# Mutating a nanobody against an alphaproteobacterial ferroxidase

The starting design was a 122-residue nanobody (VHH) that had no well-defined place on its target, a ferroxidase from Alphaproteobacteria. The target sequence may represent just one domain of that protein. All structures and binding effects here were computed rather than measured, and they could be mistaken.

Target sequence: MSLDESQFHEIADTFLDELFDHLDEQIGDRADVDMEDGILNVELDAGGTYIINKHAPNKQIWLASPKSGASHYEYKDERWIGTRDGADLQNRLAEELNVTLS

Starting nanobody: QVQLQESGGGSVQAGGSLKLSCAASGRISSILDMGWFRQAPGQDREFVATIMLGDFTNYADSVKGRFTISRDNAKNTGYLQMNSLKPEDTAVYYCAAYILLEGEEEEYYDYWGQGTQVTVSS

Computed backbone of the complex, before any changes:
Amino acid sequence: MSLDESQFHEIADTFLDELFDHLDEQIGDRADVDMEDGILNVELDAGGTYIINKHAPNKQIWLASPKSGASHYEYKDERWIGTRDGADLQNRLAEELNVTLS
Amino acid sequence: QVQLQESGGGSVQAGGSLKLSCAASGRISSILDMGWFRQAPGQDREFVATIMLGDFTNYADSVKGRFTISRDNAKNTGYLQMNSLKPEDTAVYYCAAYILLEGEEEEYYDYWGQGTQVTVSS
Repeated sequence: MSLDESQFHEIADTFLDELFDHLDEQIGDRADVDMEDGILNVELDAGGTYIINKHAPNKQIWLASPKSGASHYEYKDERWIGTRDGADLQNRLAEELNVTLS
Repeated sequence: QVQLQESGGGSVQAGGSLKLSCAASGRISSILDMGWFRQAPGQDREFVATIMLGDFTNYADSVKGRFTISRDNAKNTGYLQMNSLKPEDTAVYYCAAYILLEGEEEEYYDYWGQGTQVTVSS
């Protein structure tokens, strides 16, 4: 829980870069997956846009999902865990996007 | 304490419009995001729309093009303009917001309103 700002950015940027690569590889044929200015955008061909980015003041990753709305994730035990419901961010994305993430 | 109060719900015929409001009151330093969710009887609560920092908006596919979310930061109030309403839009609509309290430095917390009924008759 005691991440400093530099540690947060290192961990979060690594996660977002890996997430970008996995999503682009797995759904790039049915979505426009883009990373710009640290913001990961996933625009589905079928409709709907995911936005995933950092929020440094809270040391969180934020998700805007066309299926589940806004949610906020803190880093716990090497996982990004939802502050509202305890859900694992990767598991939520894997389920909503029908992909396999590690 | 922070309270979210929805208003503007009611009954309309299909094709009609309603504008929902969500007023946040209390010792608020800032509101990062506001969103609308809805729940019909016997169904799970579903996402409708959200407006995030920097006025980024996101909508569920079922309402895109018909609903518009907005916010007035000076009033700590969010709005949902609902046009071309359909019977399937009938639900209790809930406002949610992620809020930094006065005296807090970094942590935002989730707050929910009590809900407002929207009924669309055919």

Residues are numbered sequentially along each chain, without an antibody numbering scheme. Each mutant was built from the best design so far and compared with it.

## 1. E106G

In the E106G mutant, predicted recognition of the target was about equal to that of the starting design. The mutation removed an acidic side chain from the binder's CDR3 and gave the backbone more freedom. Neither version could be placed reliably on the target, so there were no contacts to compare. Glu106 was kept.

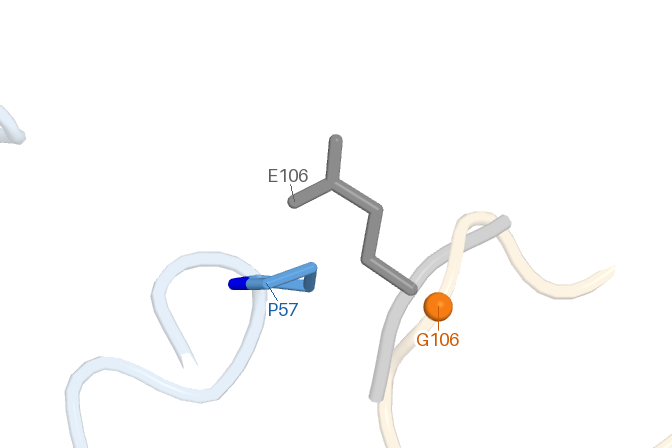
E106G near target Pro57, with the old binder laid onto the new pose; in close-ups the old side chain is gray, the new one orange and target residues blue. Dashes in these pictures mark polar contacts in a single prediction; the discussion ignores those that don't recur across predictions.

## 2. Y59F

With Y59F, the binder was expected to bind about as tightly as before. This CDR2 mutation kept the aromatic ring and removed only its hydroxyl. The binder's position remained uncertain, and the starting design stayed the best so far.

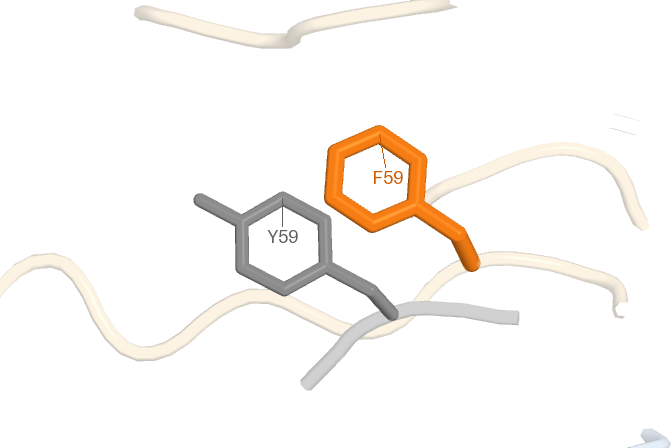
Y59F, with no target residue close enough to be drawn.

## 3. L32F

L32F, in the binder's CDR1, weakened predicted binding. It replaced a branched aliphatic side chain with a larger, rigid ring. The extra bulk may have been awkward to accommodate, but without a dependable pose for either design, no contact could be blamed. The mutation was dropped.

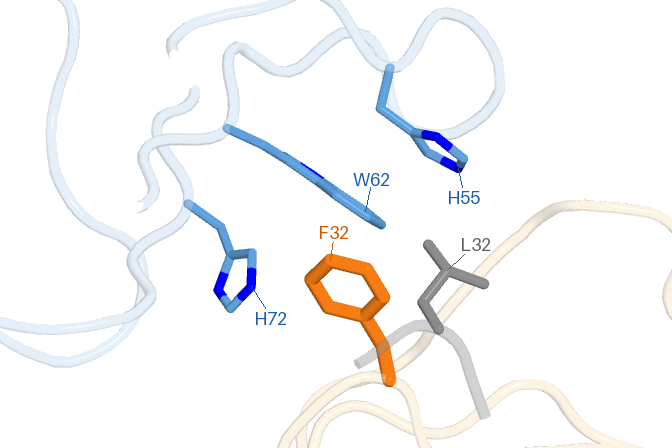
L32F beside target His55, Trp62 and His72.

## 4. Y109E

With Y109E, the binder appeared in the model to bind the target far more tightly. An aromatic residue in CDR3 became an acidic one, and the binder now took up a definite position on the target.

Glu109 itself made no lasting contact with the target, so its contacts did not explain the gain. The effect may have been indirect, perhaps through the shape or charge of CDR3. This mutant became the best design so far.

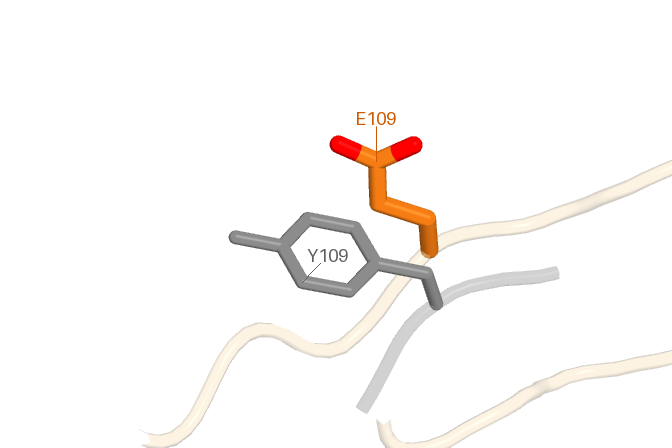
Y109E, with no target residue near enough to be shown.

## 5. L32M and E104D

In the mutant combining L32M and E104D, predicted recognition was improved over the best design so far. In CDR1, Met32 rested against target Trp62, as Leu32 had. In CDR3, position 104 had no persistent target contact as either glutamate or the shorter aspartate. Elsewhere, binder Thr50 came to lie against target Gly69, while binder Leu53 lost touch with Trp62.

A flexible, unbranched methionine might fit the tryptophan ring better than leucine, and might adapt where the rigid phenylalanine of mutant 3 could not. Neither L32M nor E104D was tested alone, however, so the gain belonged to the pair. Both were carried forward.

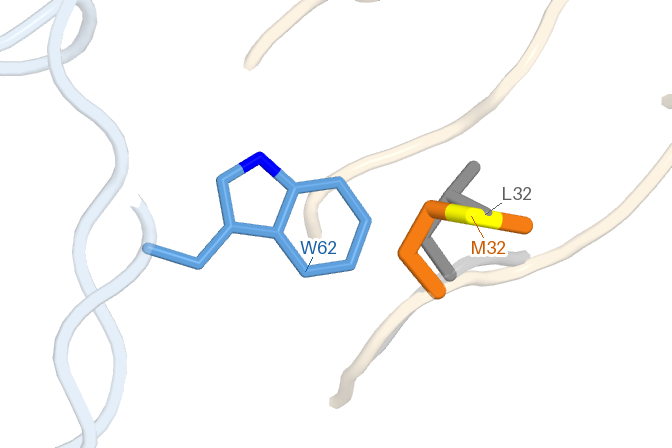
L32M next to target Trp62.

## 6. Y98F

With Y98F, the binder was expected to bind far less tightly. Tyr98 in CDR3 had lain against target Trp62 and His72 while hydrogen-bonding to Gln60, all on the target's strands. Phenylalanine kept the ring contacts but lost the hydrogen bond.

The interface also shifted. Binder Phe47 left target Pro66, and binder Tyr108 no longer packed against target His55 and Asn58. New hydrogen bonds joined binder Asn58 to the backbone of target Ser65, and the backbones of binder Glu106 and Tyr108 to target His55 and Asn58, respectively. So large a loss from removing a hydroxyl suggested that the bond to Gln60 helped hold the binder in register. Tyr98 was retained.

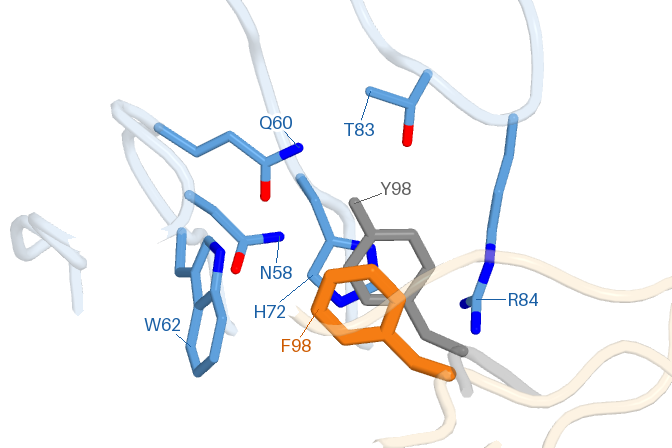
Y98F among target residues including Gln60, Trp62 and His72.

## 7. D33Q

D33Q, in CDR1, greatly weakened predicted binding. Asp33 had sat against target Ala70 and formed a hydrogen bond with His72. With glutamine there, the binder no longer had a reliable pose.

Glutamine can also form hydrogen bonds, but it is longer and uncharged. The site therefore seemed to depend on the short reach of aspartate, its negative charge, or both. The mutation was not kept.

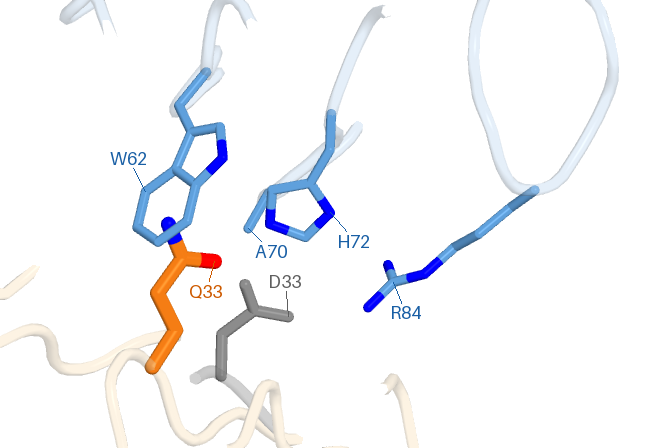
D33Q with target Trp62, Ala70, His72 and Arg84.

## 8. D110T

With D110T, the modelled binder appeared to hold the target far less tightly. Asp110 in CDR3 had gripped a target loop, forming a salt bridge with Arg84, packing against it, and hydrogen-bonding to its backbone and to Thr83. Threonine still touched Arg84 and hydrogen-bonded to it, but the salt bridge and the bonds to Thr83 and the backbone were gone.

Binder Thr50 also lost target Gly69, while binder Asn58 gained a hydrogen bond to the backbone of target Thr49. A neutral hydroxyl was probably a poor substitute for a carboxylate, which could both pair with the arginine's charge and accept hydrogen bonds from the loop. Asp110 stayed.

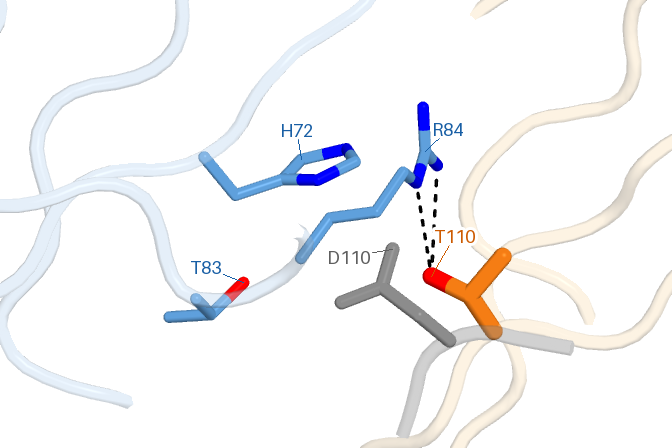
D110T beside target His72, Thr83 and Arg84.

## 9. D33S and F56G

In the mutant carrying D33S and F56G, predicted recognition was far poorer than in the best design so far. Asp33 in CDR1 had engaged target Ala70 and His72, and Phe56 in CDR2 had made a hydrophobic contact with target Ile51. The double mutant could not be placed with confidence.

Serine lacked the aspartate's charge, and glycine left no side chain to cover the isoleucine. Either loss could have mattered, and their effects could not be separated. Both mutations were discarded.

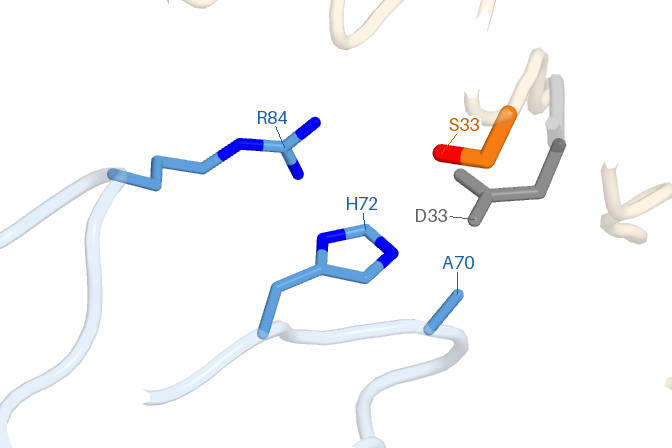
D33S with target Ala70, His72 and Arg84.

## 10. Y108G

With Y108G, the binder was expected to bind much less tightly. Tyr108 in CDR3 had leaned on target His55, in a strand, and target Asn58, in the adjoining loop. Glycine made no stable contact, and binder Asp110 also lost its hydrogen bond to target Thr83.

The ring probably both covered this patch and steadied the neighbouring part of CDR3, which glycine would leave more flexible. The best design so far was unchanged.

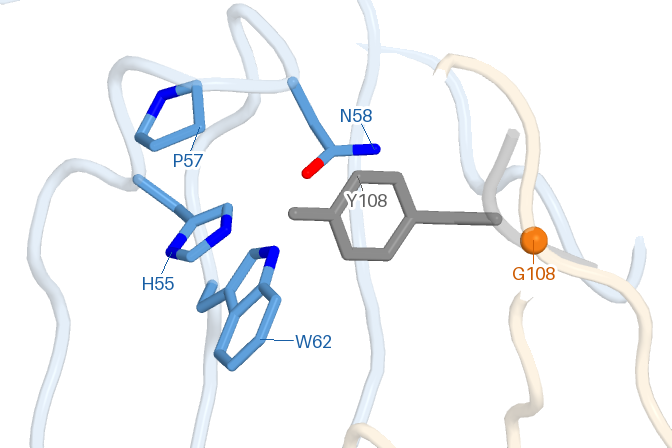
Y108G near target His55, Pro57, Asn58 and Trp62.

## 11. Y108Q

Y108Q, at the same CDR3 position, sharply weakened predicted binding. Glutamine stayed against target Asn58 and added hydrogen bonds to it and to Gln60, but it lost the tyrosine's contact with His55.

Elsewhere, binder Asp33 and Met52 stopped packing against target Ala70, and binder Thr50 left Gly69. Met52 picked up target Trp62, and binder Asn58 bonded to the backbone at target Thr49 and Ala64. As with glycine, the result suggested that the broad aromatic surface mattered, and the new hydrogen bonds did not make up for its loss. Tyr108 was kept.

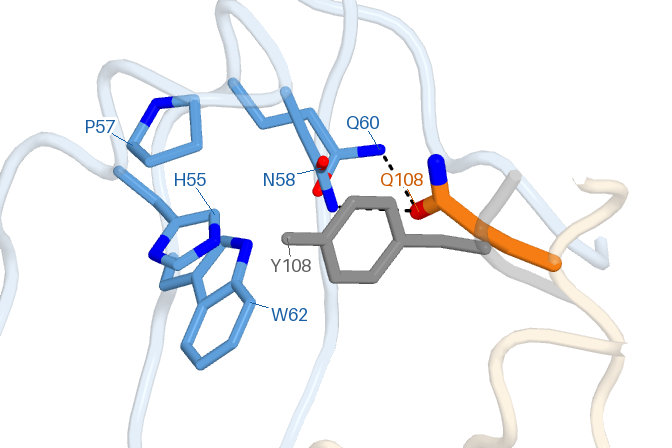
Y108Q among target residues including His55, Asn58 and Gln60.

## 12. M52F

With M52F, the binder appeared in the prediction to bind about as tightly as before. Methionine and phenylalanine at this CDR2 position both covered target Ala64 and Ala70, although binder Thr50 lost its contact with Gly69 in the mutant.

The small alanines presumably offered an open, nonpolar surface that suited either side chain. With no clear gain, Met52 remained.

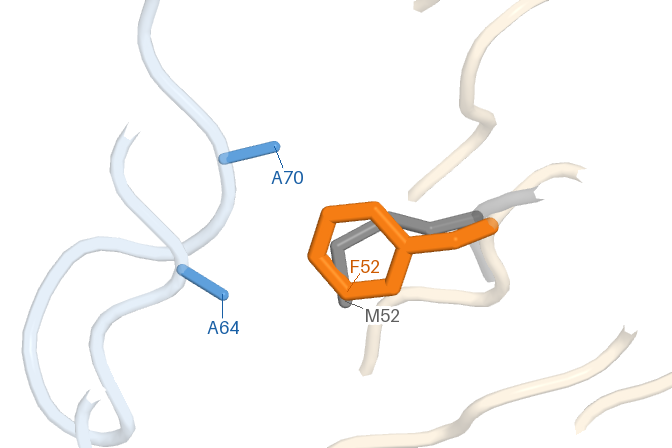
M52F beside target Ala64 and Ala70.

## 13. T50D

In the T50D mutant, predicted recognition was poorer than in the best design so far. Thr50 in CDR2 had rested on target Gly69. Aspartate kept that contact and added a hydrogen bond to the backbone of Ala70.

Around it, binder Asn58 reached target Gly69, binder Tyr98 bonded to target Asn58, and the backbone of binder Glu106 bonded to target His55. Binder Phe47 lost target Pro66, and binder Tyr108 lost target Asn58. Stripping water from a charged group against this uncharged patch may have cost more than the new bonds returned. The mutation was dropped.

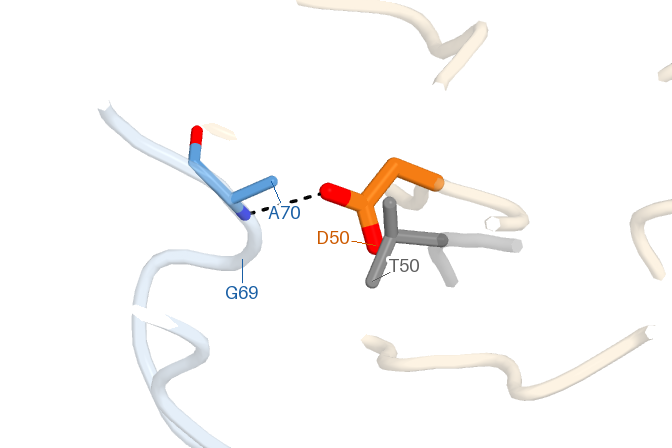
T50D beside target Gly69 and Ala70.

## 14. Y98D

With Y98D, the binder was expected to bind far more weakly. In place of the CDR3 tyrosine that had bonded to target Gln60 and lain against Trp62 and His72, the mutant had a short, charged side chain, and its pose became uncertain.

Aspartate had no ring to set against those aromatic residues and was probably too short to stand in for the hydroxyl. Tyr98 stayed in place.

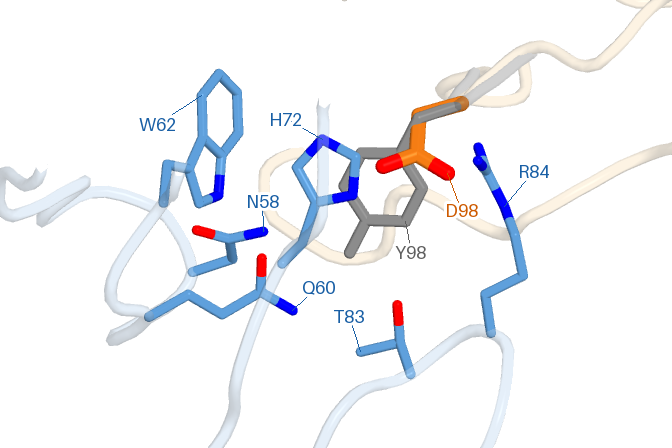
Y98D, with the mutant laid onto the earlier design's pose, near target residues including Gln60, Trp62 and His72.

## 15. Y98Q

Y98Q, again in CDR3, greatly weakened predicted binding. Glutamine was longer than aspartate, neutral and able to form hydrogen bonds, yet this mutant also lacked a dependable pose and was set aside.

Together, the substitutions at position 98 suggested that both parts of tyrosine were needed: the ring for target Trp62 and His72, and the hydroxyl for Gln60. Phenylalanine supplied only the ring, and aspartate and glutamine only a polar group.

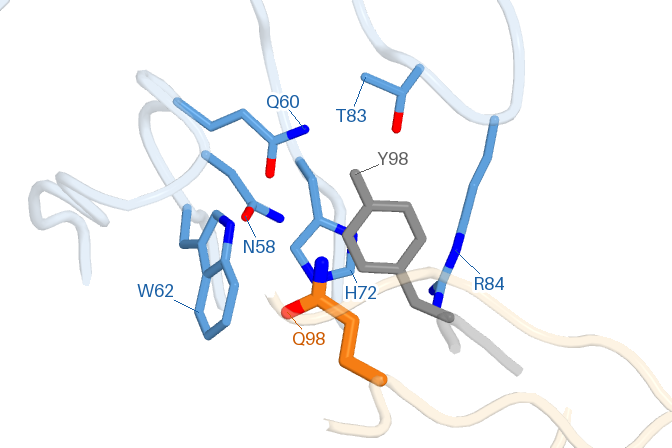
Y98Q among target residues including Gln60, Trp62 and His72.

## 16. D33S and M52L

With D33S and M52L together, the modelled binder appeared to bind far less tightly. Asp33 in CDR1 had contacted target Ala70 and His72, and Met52 in CDR2 had covered Ala64 and Ala70. After the mutations, no convincing pose remained.

Position 52 had tolerated phenylalanine, whereas every mutant lacking Asp33 had lost its pose, which made D33S the likelier cause. Still, neither mutation was tested alone, and the branched leucine could have contributed. Neither was kept.

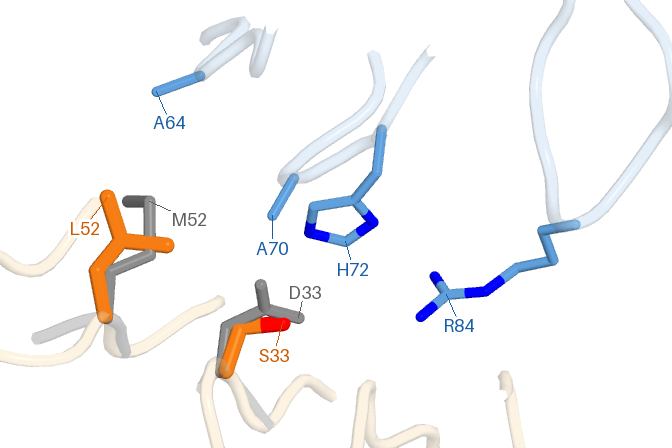
M52L and D33S, with the mutant laid onto the earlier design's pose, near target Ala64, Ala70, His72 and Arg84.

## 17. N58L

In the N58L mutant, predicted recognition was improved over the best design so far. The binder's Asn58, in CDR2, had only grazed target Thr49, Ala64, Ser65 and Pro66. Leucine settled against target Ala64 and Gly69.

Leucine is close to asparagine in size but nonpolar. It probably suited the exposed methyl group of alanine and the bare backbone at glycine better than a loosely engaged amide did. N58L was carried forward, and this mutant became the best design so far.

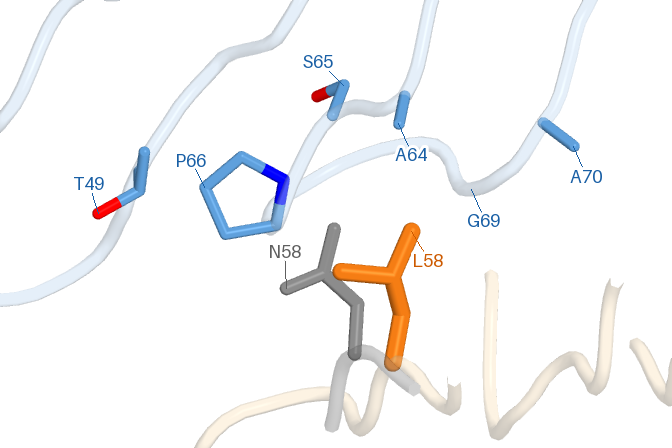
N58L among target residues including Thr49, Ala64, Pro66 and Gly69.

## 18. Y108Q

With Y108Q, now made in the design carrying Leu58, the binder was expected to bind far less tightly. The CDR3 glutamine touched target Asn58 and hydrogen-bonded to it, but again gave up the tyrosine's contact with His55.

This time no contact changes were seen elsewhere, which strengthened the inference that the ring's own packing mattered. Tyr108 was retained.

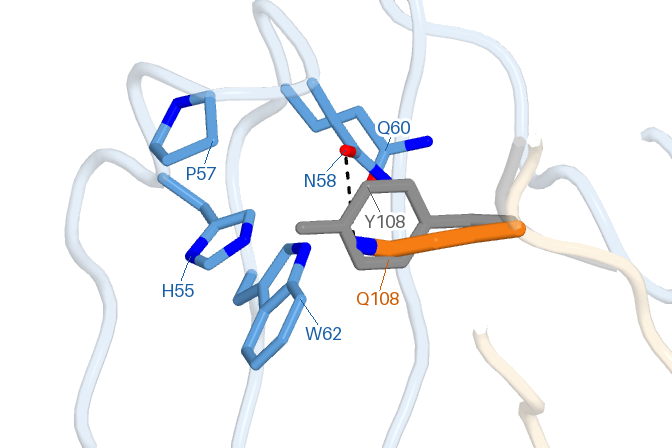
Y108Q in the Leu58 design, near target residues including His55, Asn58 and Gln60.

## 19. Y59R

Y59R, in CDR2, left predicted binding about as it was. Tyrosine and arginine each only brushed target Pro66. The position seemed to lie at the rim of the interface, where even a new positive charge made little difference. Tyr59 was kept.

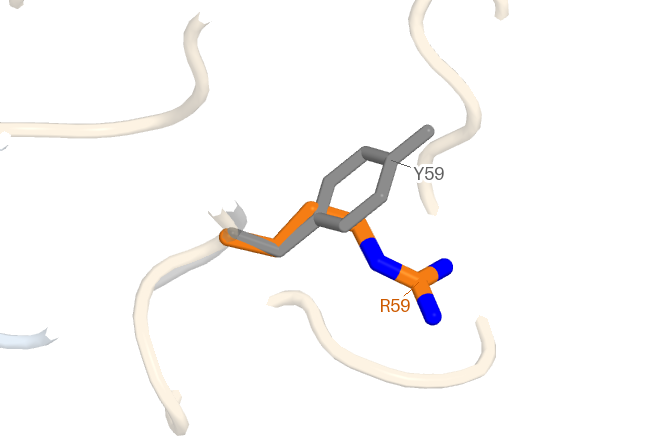
Y59R, with no target residue close enough to be drawn.

## The final design

The best design overall was mutant 17, which carried L32M, N58L, E104D and Y109E. It was predicted to bind far better than the starting design, and its interface was modelled with confidence.

Final nanobody: QVQLQESGGGSVQAGGSLKLSCAASGRISSIMDMGWFRQAPGQDREFVATIMLGDFTLYADSVKGRFTISRDNAKNTGYLQMNSLKPEDTAVYYCAAYILLEGDEEEYEDYWGQGTQVTVSS

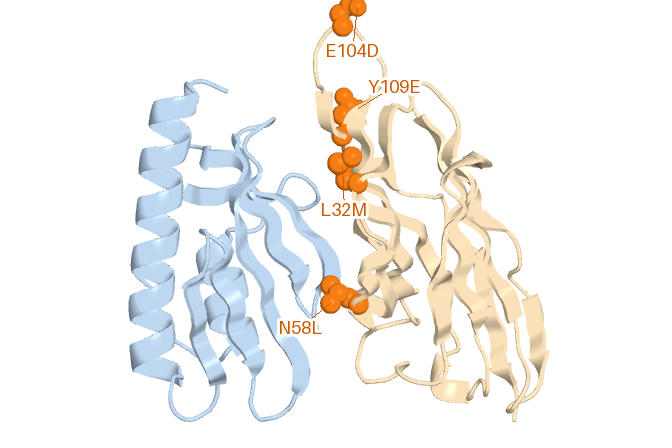
The final complex, with the target pale blue, the binder pale orange and the side chains that differ from the start shown as orange spheres.

## What the predictions favored

The modelled binder covered a face of the target's strands and the loops beside it. Its polar anchors were Tyr98, Asp33 and Asp110. The predictions favored tyrosine at 98, with its ring against target Trp62 and His72 and its hydroxyl at Gln60. They favored aspartate at 33, bonded to target His72, and at 110, bonded to Thr83 and the Arg84 backbone. In the final design, both aspartates formed salt bridges with target Arg84.

Packing carried the rest. Binder Tyr108 supplied a ring for target His55 and Asn58. The target's small residues Ala64, Gly69 and Ala70 suited uncharged partners: threonine at 50, methionine or phenylalanine at 52, and leucine at 58. Binder Met32 met target Trp62, and binder Phe56 met Ile51, though neither residue's contribution was isolated. The framework also took part, with Phe47 against target Lys67, Ser68 and Gly69, and Trp112 against Arg84. Glutamate was strongly favored over tyrosine at 109 despite making no lasting contact, while position 59 was tolerant.

The predictions argued against neutral replacements for either anchoring aspartate, the loss of the ring or hydroxyl of Tyr98, a small or polar substitute for Tyr108, an acidic residue at 50 and, less certainly, phenylalanine at 32. They did not favor gaining hydrogen bonds at the expense of existing packing.